Biochemist: The target is a DUF1659 domain-containing protein from Caldicellulosiruptor.

Target sequence: MAANPLTGNLLIKLQNGTTSTGKIRVKTLSYDIRPDAQDLDVYQVAQAIASLQTKPLYAIIRQNNFELVY

Starting nanobody sequence: QVQLVESGGGLVQAGGSLRLSCAASGSDSILFVMGWYRQAPGKQRELVAAIASSGLTVYGDFVKGRFTISRGNAKNTVYLQMNSLSVEDTAVYYCAAVESLAPGVFPAYWGQGTQVTVSS

Backbone model:
């Protein structure tokens, strides 16, 4: 028993304009998801949530956290 | 085409609970994603919770386990159970739904909103 999953995070990054040098500014929306959700399901749900936004999608990131116990 | 009707809002004391309901009409199939957004005065609308047809749930990080989204027995009905409410939860709560018509084609629909007011 090496690691126990904790609540995971879904990050939806949206394009939020550009800097004066042309770099894309990013707005990040952060949500809790269950740690055992399948990646494809998370990705498709993130796309659906992004469709409710006015800013274009930049990236979808999933973070998983684990409690280490020995 | 798809119409969303919210209910269950109202006034509640801090520490109390409310259950919001949303029923969708105008779709013959299960909507891909349904959920709840909220907007407090002077703030931007933010996602509270969403539930996919697969059963996957997504919560705003501010929820911290206090709220639970679920699907009802009726097709395209969702509930939001809100526990341990605080004054900061005061907002208009909107039901939202998203269809999946084709890859990358996700039409979205919004309800009229229901007021939730938490008194201290």
């Amino acid at each position: 028993m090496a690691a126990n999953p904790l609540t995971g995070n879904l990050l939806i990054k949206l394009q939020n304009g550009t800097t004066s040098t042309g770099k894309i500014r990013v707005k990040t929306l952060s949500y809790d998801i269950r740690p055992d959700a399948q990646d494809l399901d998370v990705y498709q749900v993130a796309q659906a949530i992004a469709s409710l936004q006015t800013k274009p999608l930049y990236a979808i990131i999933r973070q998983n956290n684990f409690e280490l116990v020995y | 085409q798809v119409q969303l009707v919210e209910s269950g809002g109202g006034l509640v004391q801090a520490g109390g609970s409310l259950r919001l309901s949303c029923a969708a009409s105008g779709s013959d199939s299960i909507l891909f994603v349904m959920g709840w957004y909220r907007q407090a005065p002077g703030k931007q609308r933010e996602l509270v919770a969403a539930i996919a047809s697969s059963g996957l749930t997504v919560y705003g990080d501010f929820v911290k386990g206090r709220f639970t989204i679920s699907r009802g027995n009726a097709k395209n009905t969702v509930y939001l159970q809100m526990n341990s409410l605080s004054v900061e939860d005061t907002a208009v709560y909107y039901c939202a739904a998203v269809e999946s018509l084709a890859p990358g084609v996700f039409p979205a629909y919004w309800g009229q909103g229901t007021q939730v007011t938490v008194s201290s």

Every structure here is predicted, and binding is inferred from those structures rather than measured.

What do p.Ser54Thr and p.Phe106Met do to the binder?

Structural biologist: Together they are predicted to boost binding, so this becomes the template, the design that further changes build on. In CDR2, Thr54 keeps serine's hydrogen bond to target Asp41 and also packs against it, plausibly through its extra methyl group. Nearby, binder Leu56 reaches target Arg34. In CDR3, Met106 still lies against target Gln47 and Ala48 but loses a backbone hydrogen bond to Ser51. Neither change can be credited alone.

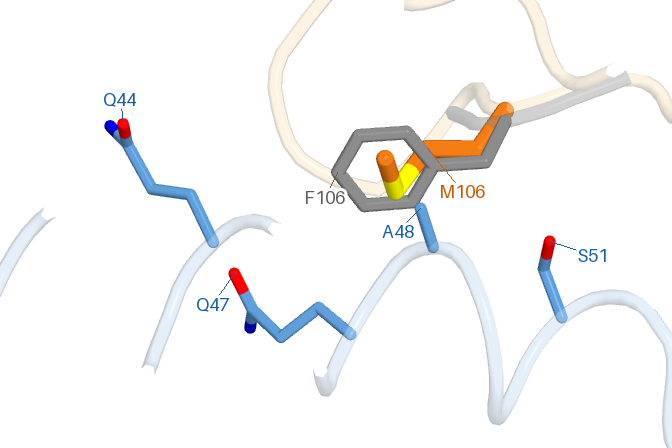
Close-up of p.Phe106Met, with the old side chain gray, the new one orange, and target Gln47, Ala48 and Ser51 blue. Only one of the repeated predictions is pictured each time, with dashes for its possible hydrogen bonds; some don't hold up in repeat predictions, and the text doesn't count them.

Biochemist: What about p.Ser29Glu with p.Met106Tyr?

Structural biologist: Predicted binding is about the same, so the template stays. Binder position 29 has no consistent contact either way. Tyr106 keeps the packing and adds a hydrogen bond to target Gln47 and a backbone one to Ser51, so extra hydrogen bonds need not bring a net gain.

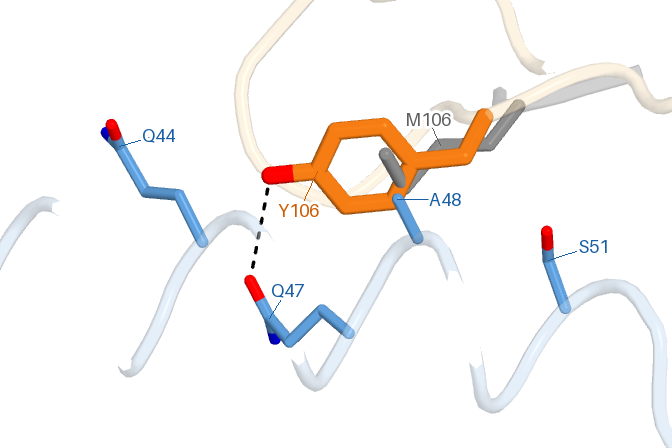
The p.Met106Tyr change beside target Gln47, Ala48 and Ser51.

Biochemist: And p.Ala52Phe with p.Ala96Leu?

Structural biologist: That variant is predicted to bind far more weakly. In the template, Ala52 grazes target Val45 and Ala96 rests against target Leu52. The variant cannot be placed reliably on the target, so its contacts are unknown. One or both sites may lack room for a large side chain.

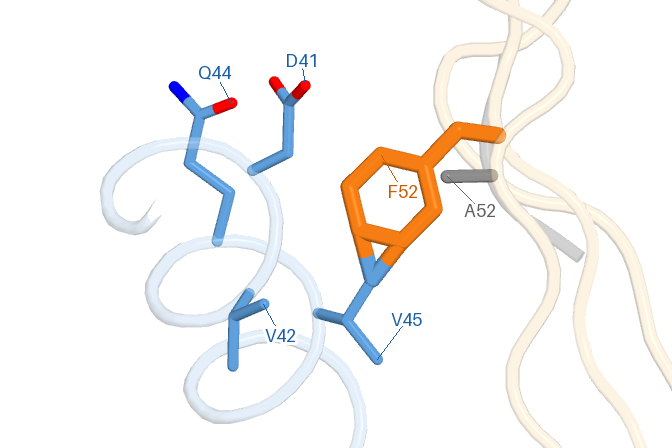
The p.Ala52Phe change with target Asp41, Val42, Gln44 and Val45.

Biochemist: How do p.Val58Tyr and p.Val98Ile fare?

Structural biologist: They are predicted to diminish binding sharply. The template's Val58 sits against target Tyr31, Ile33 and Ile49, and its Val98 against target Ala48 and Leu52. No dependable arrangement emerges for the variant. These hydrophobic sites may already be snug with valine, though either change could be responsible.

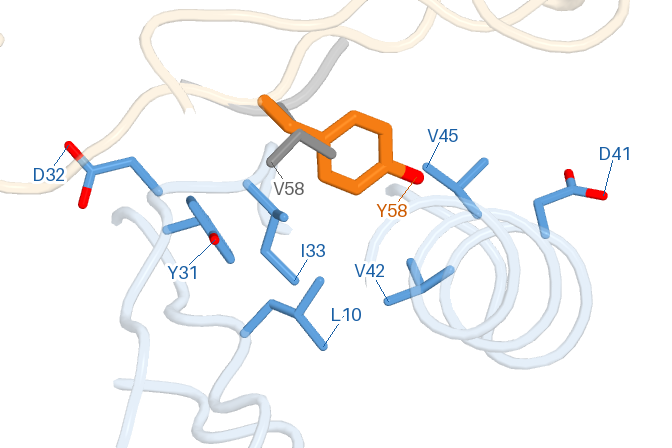
A view of p.Val58Tyr with target Tyr31, Asp32, Ile33 and Val45.

Biochemist: The next step combines p.Phe32Arg, p.Val33Tyr and p.Tyr59Lys.

Structural biologist: This design is predicted to bind more weakly. In CDR1, Phe32 covers target Gln44 and Ala48, whereas arginine only brushes that glutamine. Binder Tyr33 extends beyond target Ala48 to Val45, Ile49 and Leu52, but binder Tyr37 loses its hydrogen bond to target Gln53, and binder Val58 leaves target Ile49. Lys59 keeps the backbone-to-backbone hydrogen bond with target Asp32. The added packing apparently cannot offset the losses.

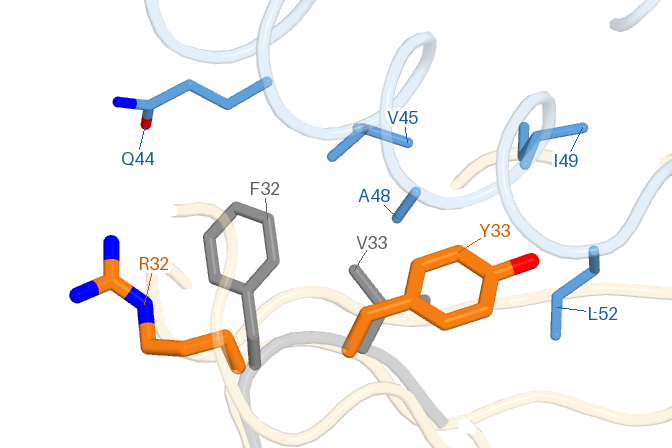
The p.Val33Tyr and p.Phe32Arg changes with target Gln44, Val45, Ala48, Ile49 and Leu52.

Biochemist: Suppose p.Tyr59Lys comes with p.Phe32Leu and p.Ala52Ile instead?

Structural biologist: Binding is predicted to hold level, and the template stands. Leu32 only skims target Gln44 and Ala48, while Ile52 gains packing against target Asp41 and Val45, and Lys59 retains the backbone bond. Neighboring contacts shift, and gains may cancel losses. Evidently binder position 52 can accept something larger than alanine.

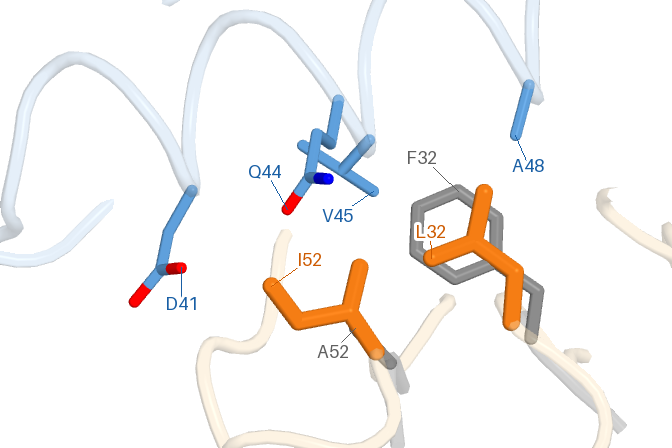
The p.Phe32Leu and p.Ala52Ile changes near target Asp41, Gln44, Val45 and Ala48.

Biochemist: What follows from p.Phe32Ser, p.Thr54Ser and p.Leu56Lys?

Structural biologist: The nanobody is predicted to bind much more weakly, with no trustworthy model of the complex. The template's Leu56 nestles among target Arg34, Asp41, Val42 and Val45. Lysine there might bury a charge beside the valines and arginine, while Ser32 gives up the aromatic ring. Their separate costs are unknown.

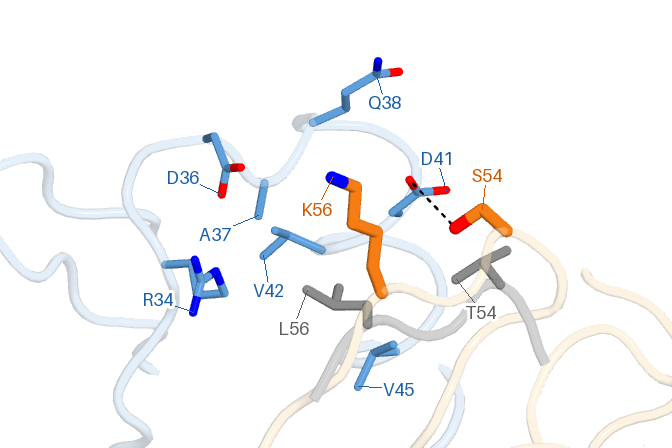
A view of p.Leu56Lys and p.Thr54Ser with target Arg34, Asp41, Val42 and Val45.

Biochemist: And p.Tyr59Asn with p.Ala97Trp?

Structural biologist: Predicted binding hardly moves, so neither is kept. Asn59 preserves the bond to target Asp32, which uses only backbone atoms. Ala97 lightly touches target Leu52, while Trp97 finds no stable partner. Binder Phe32 loses its packing and Tyr37 its hydrogen bond, so the contacts do not explain the even result.

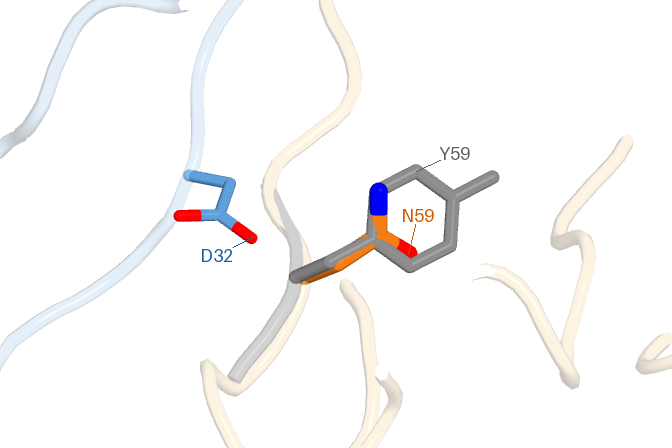
The p.Tyr59Asn change opposite target Asp32.

Biochemist: What happens with p.Leu56Met, p.Tyr59Glu and p.Met106Phe?

Structural biologist: The result is predicted to bind more tightly and becomes the template. Met56 keeps target Asp41, Val42 and Val45 and trades Arg34 for Ile33 and Ala37. Its flexible, unbranched chain may fit this largely nonpolar patch better. Glu59 holds the backbone bond, and the restored Phe106 meets target Gln47. Binder Phe32 and Val33 both gain target Val45, although binder Tyr37 loses its hydrogen bond and Leu47 its contact with target Ile49. The credit belongs to the set.

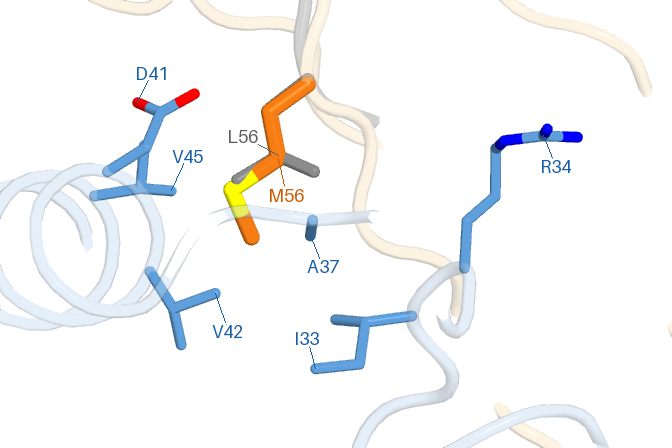
The p.Leu56Met change among target Ile33, Arg34, Ala37, Asp41, Val42 and Val45.

Biochemist: How about p.Phe32Pro with p.Ala108Arg?

Structural biologist: This pair is predicted to diminish binding greatly. The template's Phe32 lies across target Gln44, Val45 and Ala48, and its Ala108 against target Leu52. The variant's placement is uncertain, but proline could distort CDR1, and arginine brings bulk and charge toward a leucine.

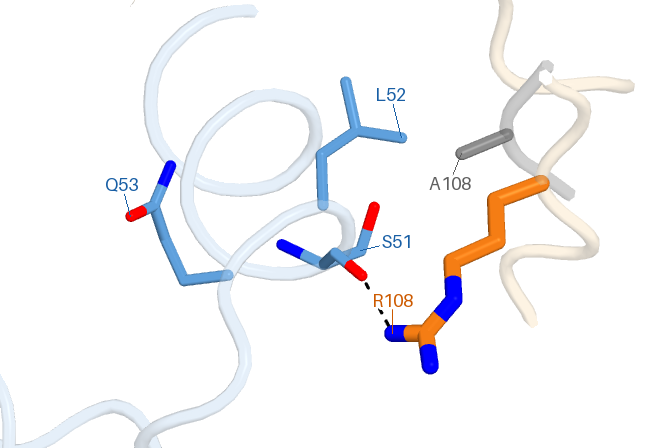
A view of p.Ala108Arg with target Ser51, Leu52 and Gln53.

Biochemist: Take p.Phe32Asn, p.Ala52Ser and p.Thr57Ile.

Structural biologist: With those, the design is predicted to bind more weakly. Asn32 holds none of phenylalanine's contacts. Ser52 still only grazes target Val45, and Ile57 stays at the fringe near target Asp32, Ile33 and Arg34. The binder's own Gln44 also loses its hydrogen bond to target Lys27. Losing the ring plausibly contributes, but this step does not isolate it.

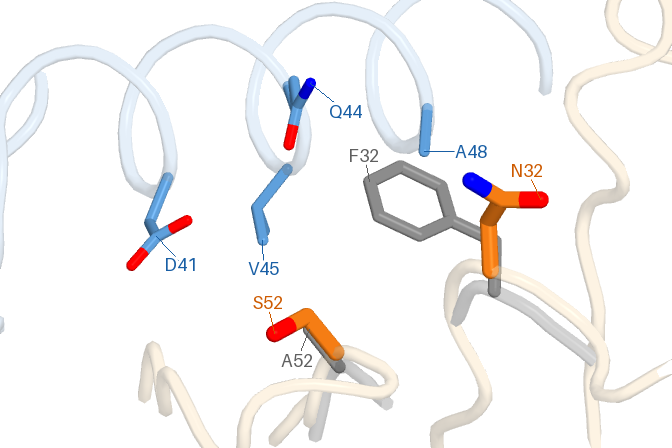
The p.Phe32Asn and p.Ala52Ser changes with target Asp41, Gln44, Val45 and Ala48.

Biochemist: What of p.Met56Ile, p.Thr57Arg and p.Val98Trp?

Structural biologist: They are predicted to diminish binding substantially. Ile56 retains only target Ala37 and Asp41, losing Ile33 and both valines. Arg57 puts a positive charge near target Arg34, which probably repels it. Trp98 keeps valine's packing partners and adds a hydrogen bond to the backbone of target Ala48, without rescuing the combination.

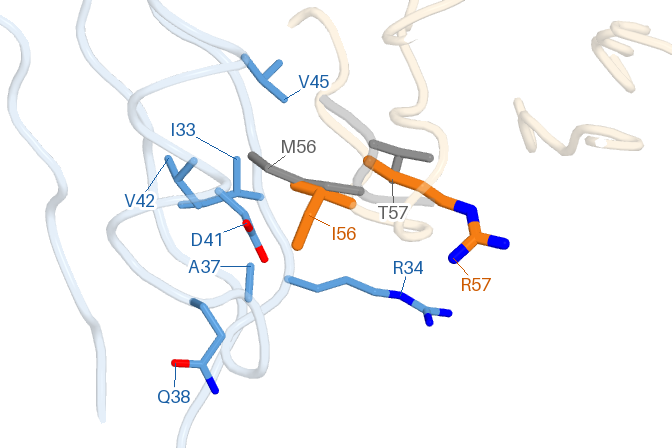
The p.Met56Ile and p.Thr57Arg changes near target Ile33, Arg34, Ala37, Asp41, Val42 and Val45.

Biochemist: And p.Thr54Lys alone?

Structural biologist: Binding is predicted to be essentially unchanged, and Thr54 stays. Threonine hydrogen-bonds to target Asp41 and packs against it, whereas lysine scarcely reaches it despite their opposite charges. That hydrogen bond therefore seems dispensable in this template.

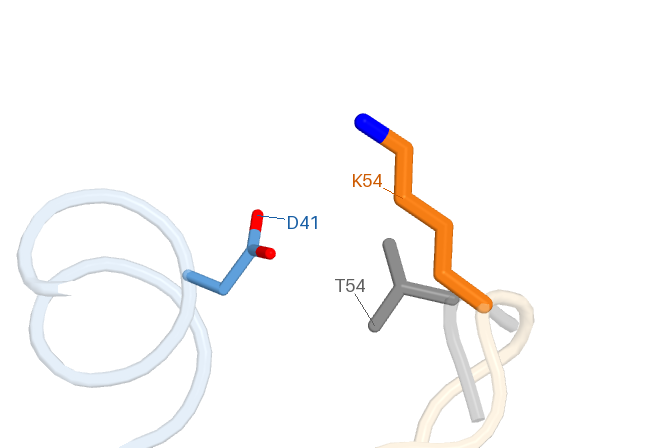
The p.Thr54Lys change beside target Asp41.

Biochemist: Where do p.Met56His, p.Phe106Gln and p.Ala108Trp lead?

Structural biologist: To a variant predicted to bind far more weakly, with no reliable bound position. More polar residues replace Met56, on the target's nonpolar patch, and Phe106, on target Gln47. Tryptophan may also crowd target Leu52 where alanine fits. Any of these could contribute.

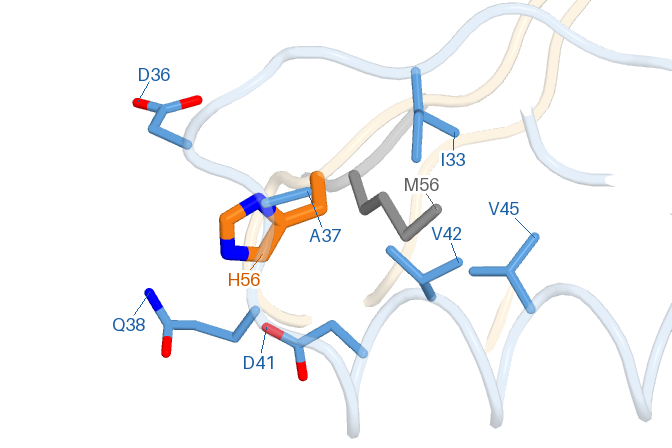
A view of p.Met56His with target Ile33, Ala37, Asp41, Val42 and Val45.

Biochemist: What about p.Val33Phe with p.Met56Glu?

Structural biologist: Those are predicted to diminish binding severely. Phe33 adds target Ile49 and Leu52 to valine's contacts, but binder Val58 loses Ile49, as it does with Tyr33. Glu56 gives up target Ile33 and Val42 and lies against Asp41, probably a poor neighbor for another acid. Binder Thr54 also loses its hydrogen bond to that aspartate.

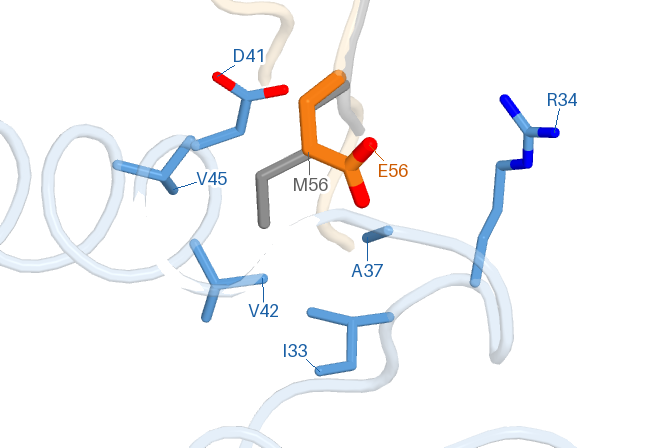
The p.Met56Glu change among target Ile33, Ala37, Asp41, Val42 and Val45.

Biochemist: What does p.Ala108Gly do?

Structural biologist: It is predicted to boost binding, and it joins the template. Alanine presses against target Leu52, while glycine makes only glancing contact, so added packing is not the explanation. Perhaps removing the methyl group relieves crowding or lets CDR3 adopt a more comfortable backbone shape.

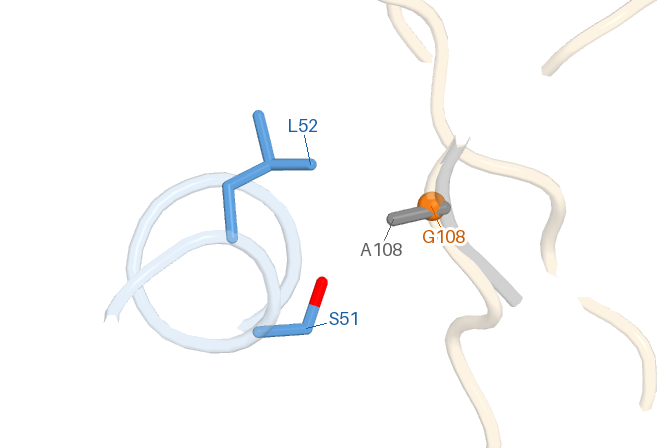
The p.Ala108Gly change beside target Ser51 and Leu52.

Biochemist: And p.Gly108Asp at the same position?

Structural biologist: That design is predicted to bind much more weakly. Asp108 regains contact with target Leu52, but a carboxylate against leucine probably sheds water without finding a polar partner. Other contacts rearrange: binder Phe32, Val58 and Phe106 lose target Val45, Ile49 and Gln47 respectively, despite gains elsewhere.

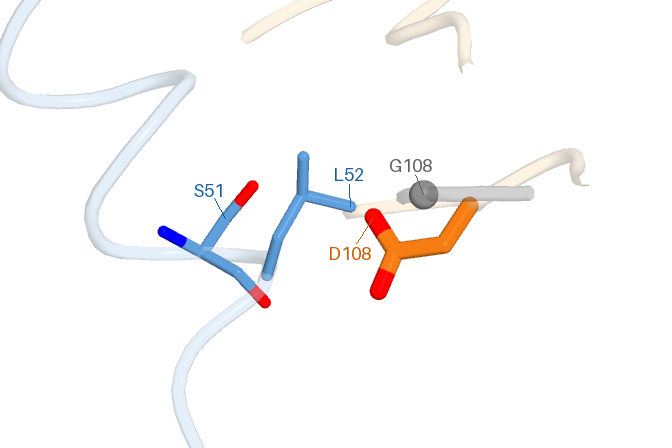
The p.Gly108Asp change beside target Ser51 and Leu52.

Biochemist: How do p.Val33Ile, p.Thr57Asp and p.Tyr109Trp fare?

Structural biologist: They are predicted to diminish binding markedly. Binder Ile33 keeps target Val45 but loses Ala48, Asp57 stays peripheral, and Trp109 loses tyrosine's faint contact with target Leu52. Binder Val58 leaves target Ile49, and binder Glu59 now approaches target Asp32, so repulsion may compound the poorer packing.

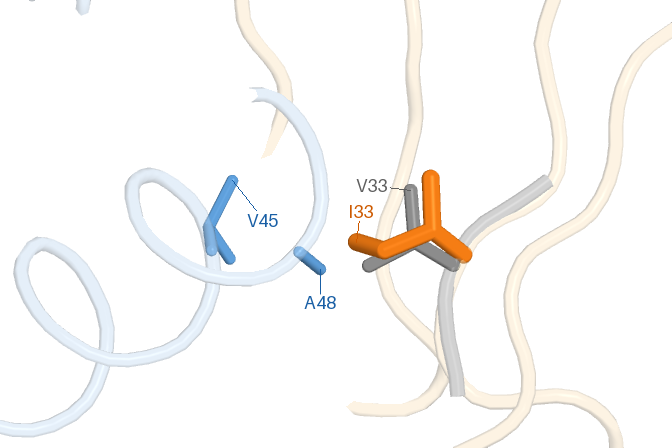
A view of p.Val33Ile with target Val45 and Ala48.

Biochemist: Which design comes out best overall?

Structural biologist: The template carrying p.Ser54Thr, p.Leu56Met, p.Tyr59Glu and p.Ala108Gly, with Phe106 back as it began. It is predicted to bind far more tightly than the start, and its interface is modelled with confidence.

Final sequence: QVQLVESGGGLVQAGGSLRLSCAASGSDSILFVMGWYRQAPGKQRELVAAIASTGMTVEGDFVKGRFTISRGNAKNTVYLQMNSLSVEDTAVYYCAAVESLAPGVFPGYWGQGTQVTVSS

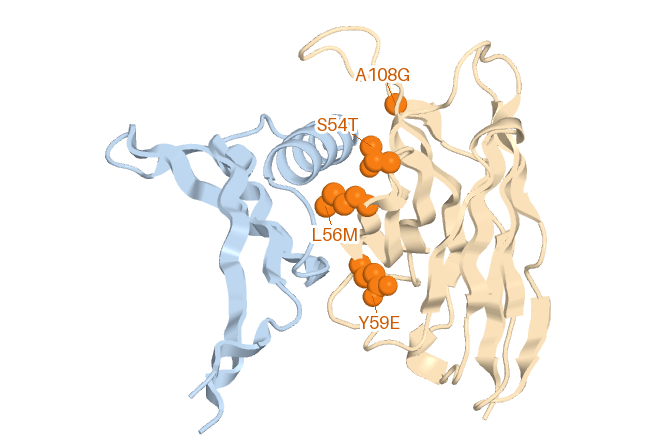
The whole final complex, with the target pale blue, the binder pale orange, and side chains that differ from the start as orange spheres.

Biochemist: So what does this target want from a binder?

Structural biologist: The predictions favor close-fitting hydrophobic cover for the target's helical face around Val45, Ala48, Ile49 and Leu52. The binder supplies it through aromatic Phe32 and Phe106, compact valines at 33, 58 and 98, and framework Tyr37 and Trp110. At binder position 56 they favor a nonpolar chain with reach, methionine in the best design, and at 108 glycine. Position 59 bonds through its backbone and tolerates varied side chains, while 54 accepts threonine or lysine.

They disfavor aspartate at binder position 108. On the less direct evidence of combined changes, they also disfavor bulk at 108, charge at 56, polar residues or proline at 32, large aromatics at 33, 52, 58 or 98, and like charges brought close to target Arg34 or Asp32.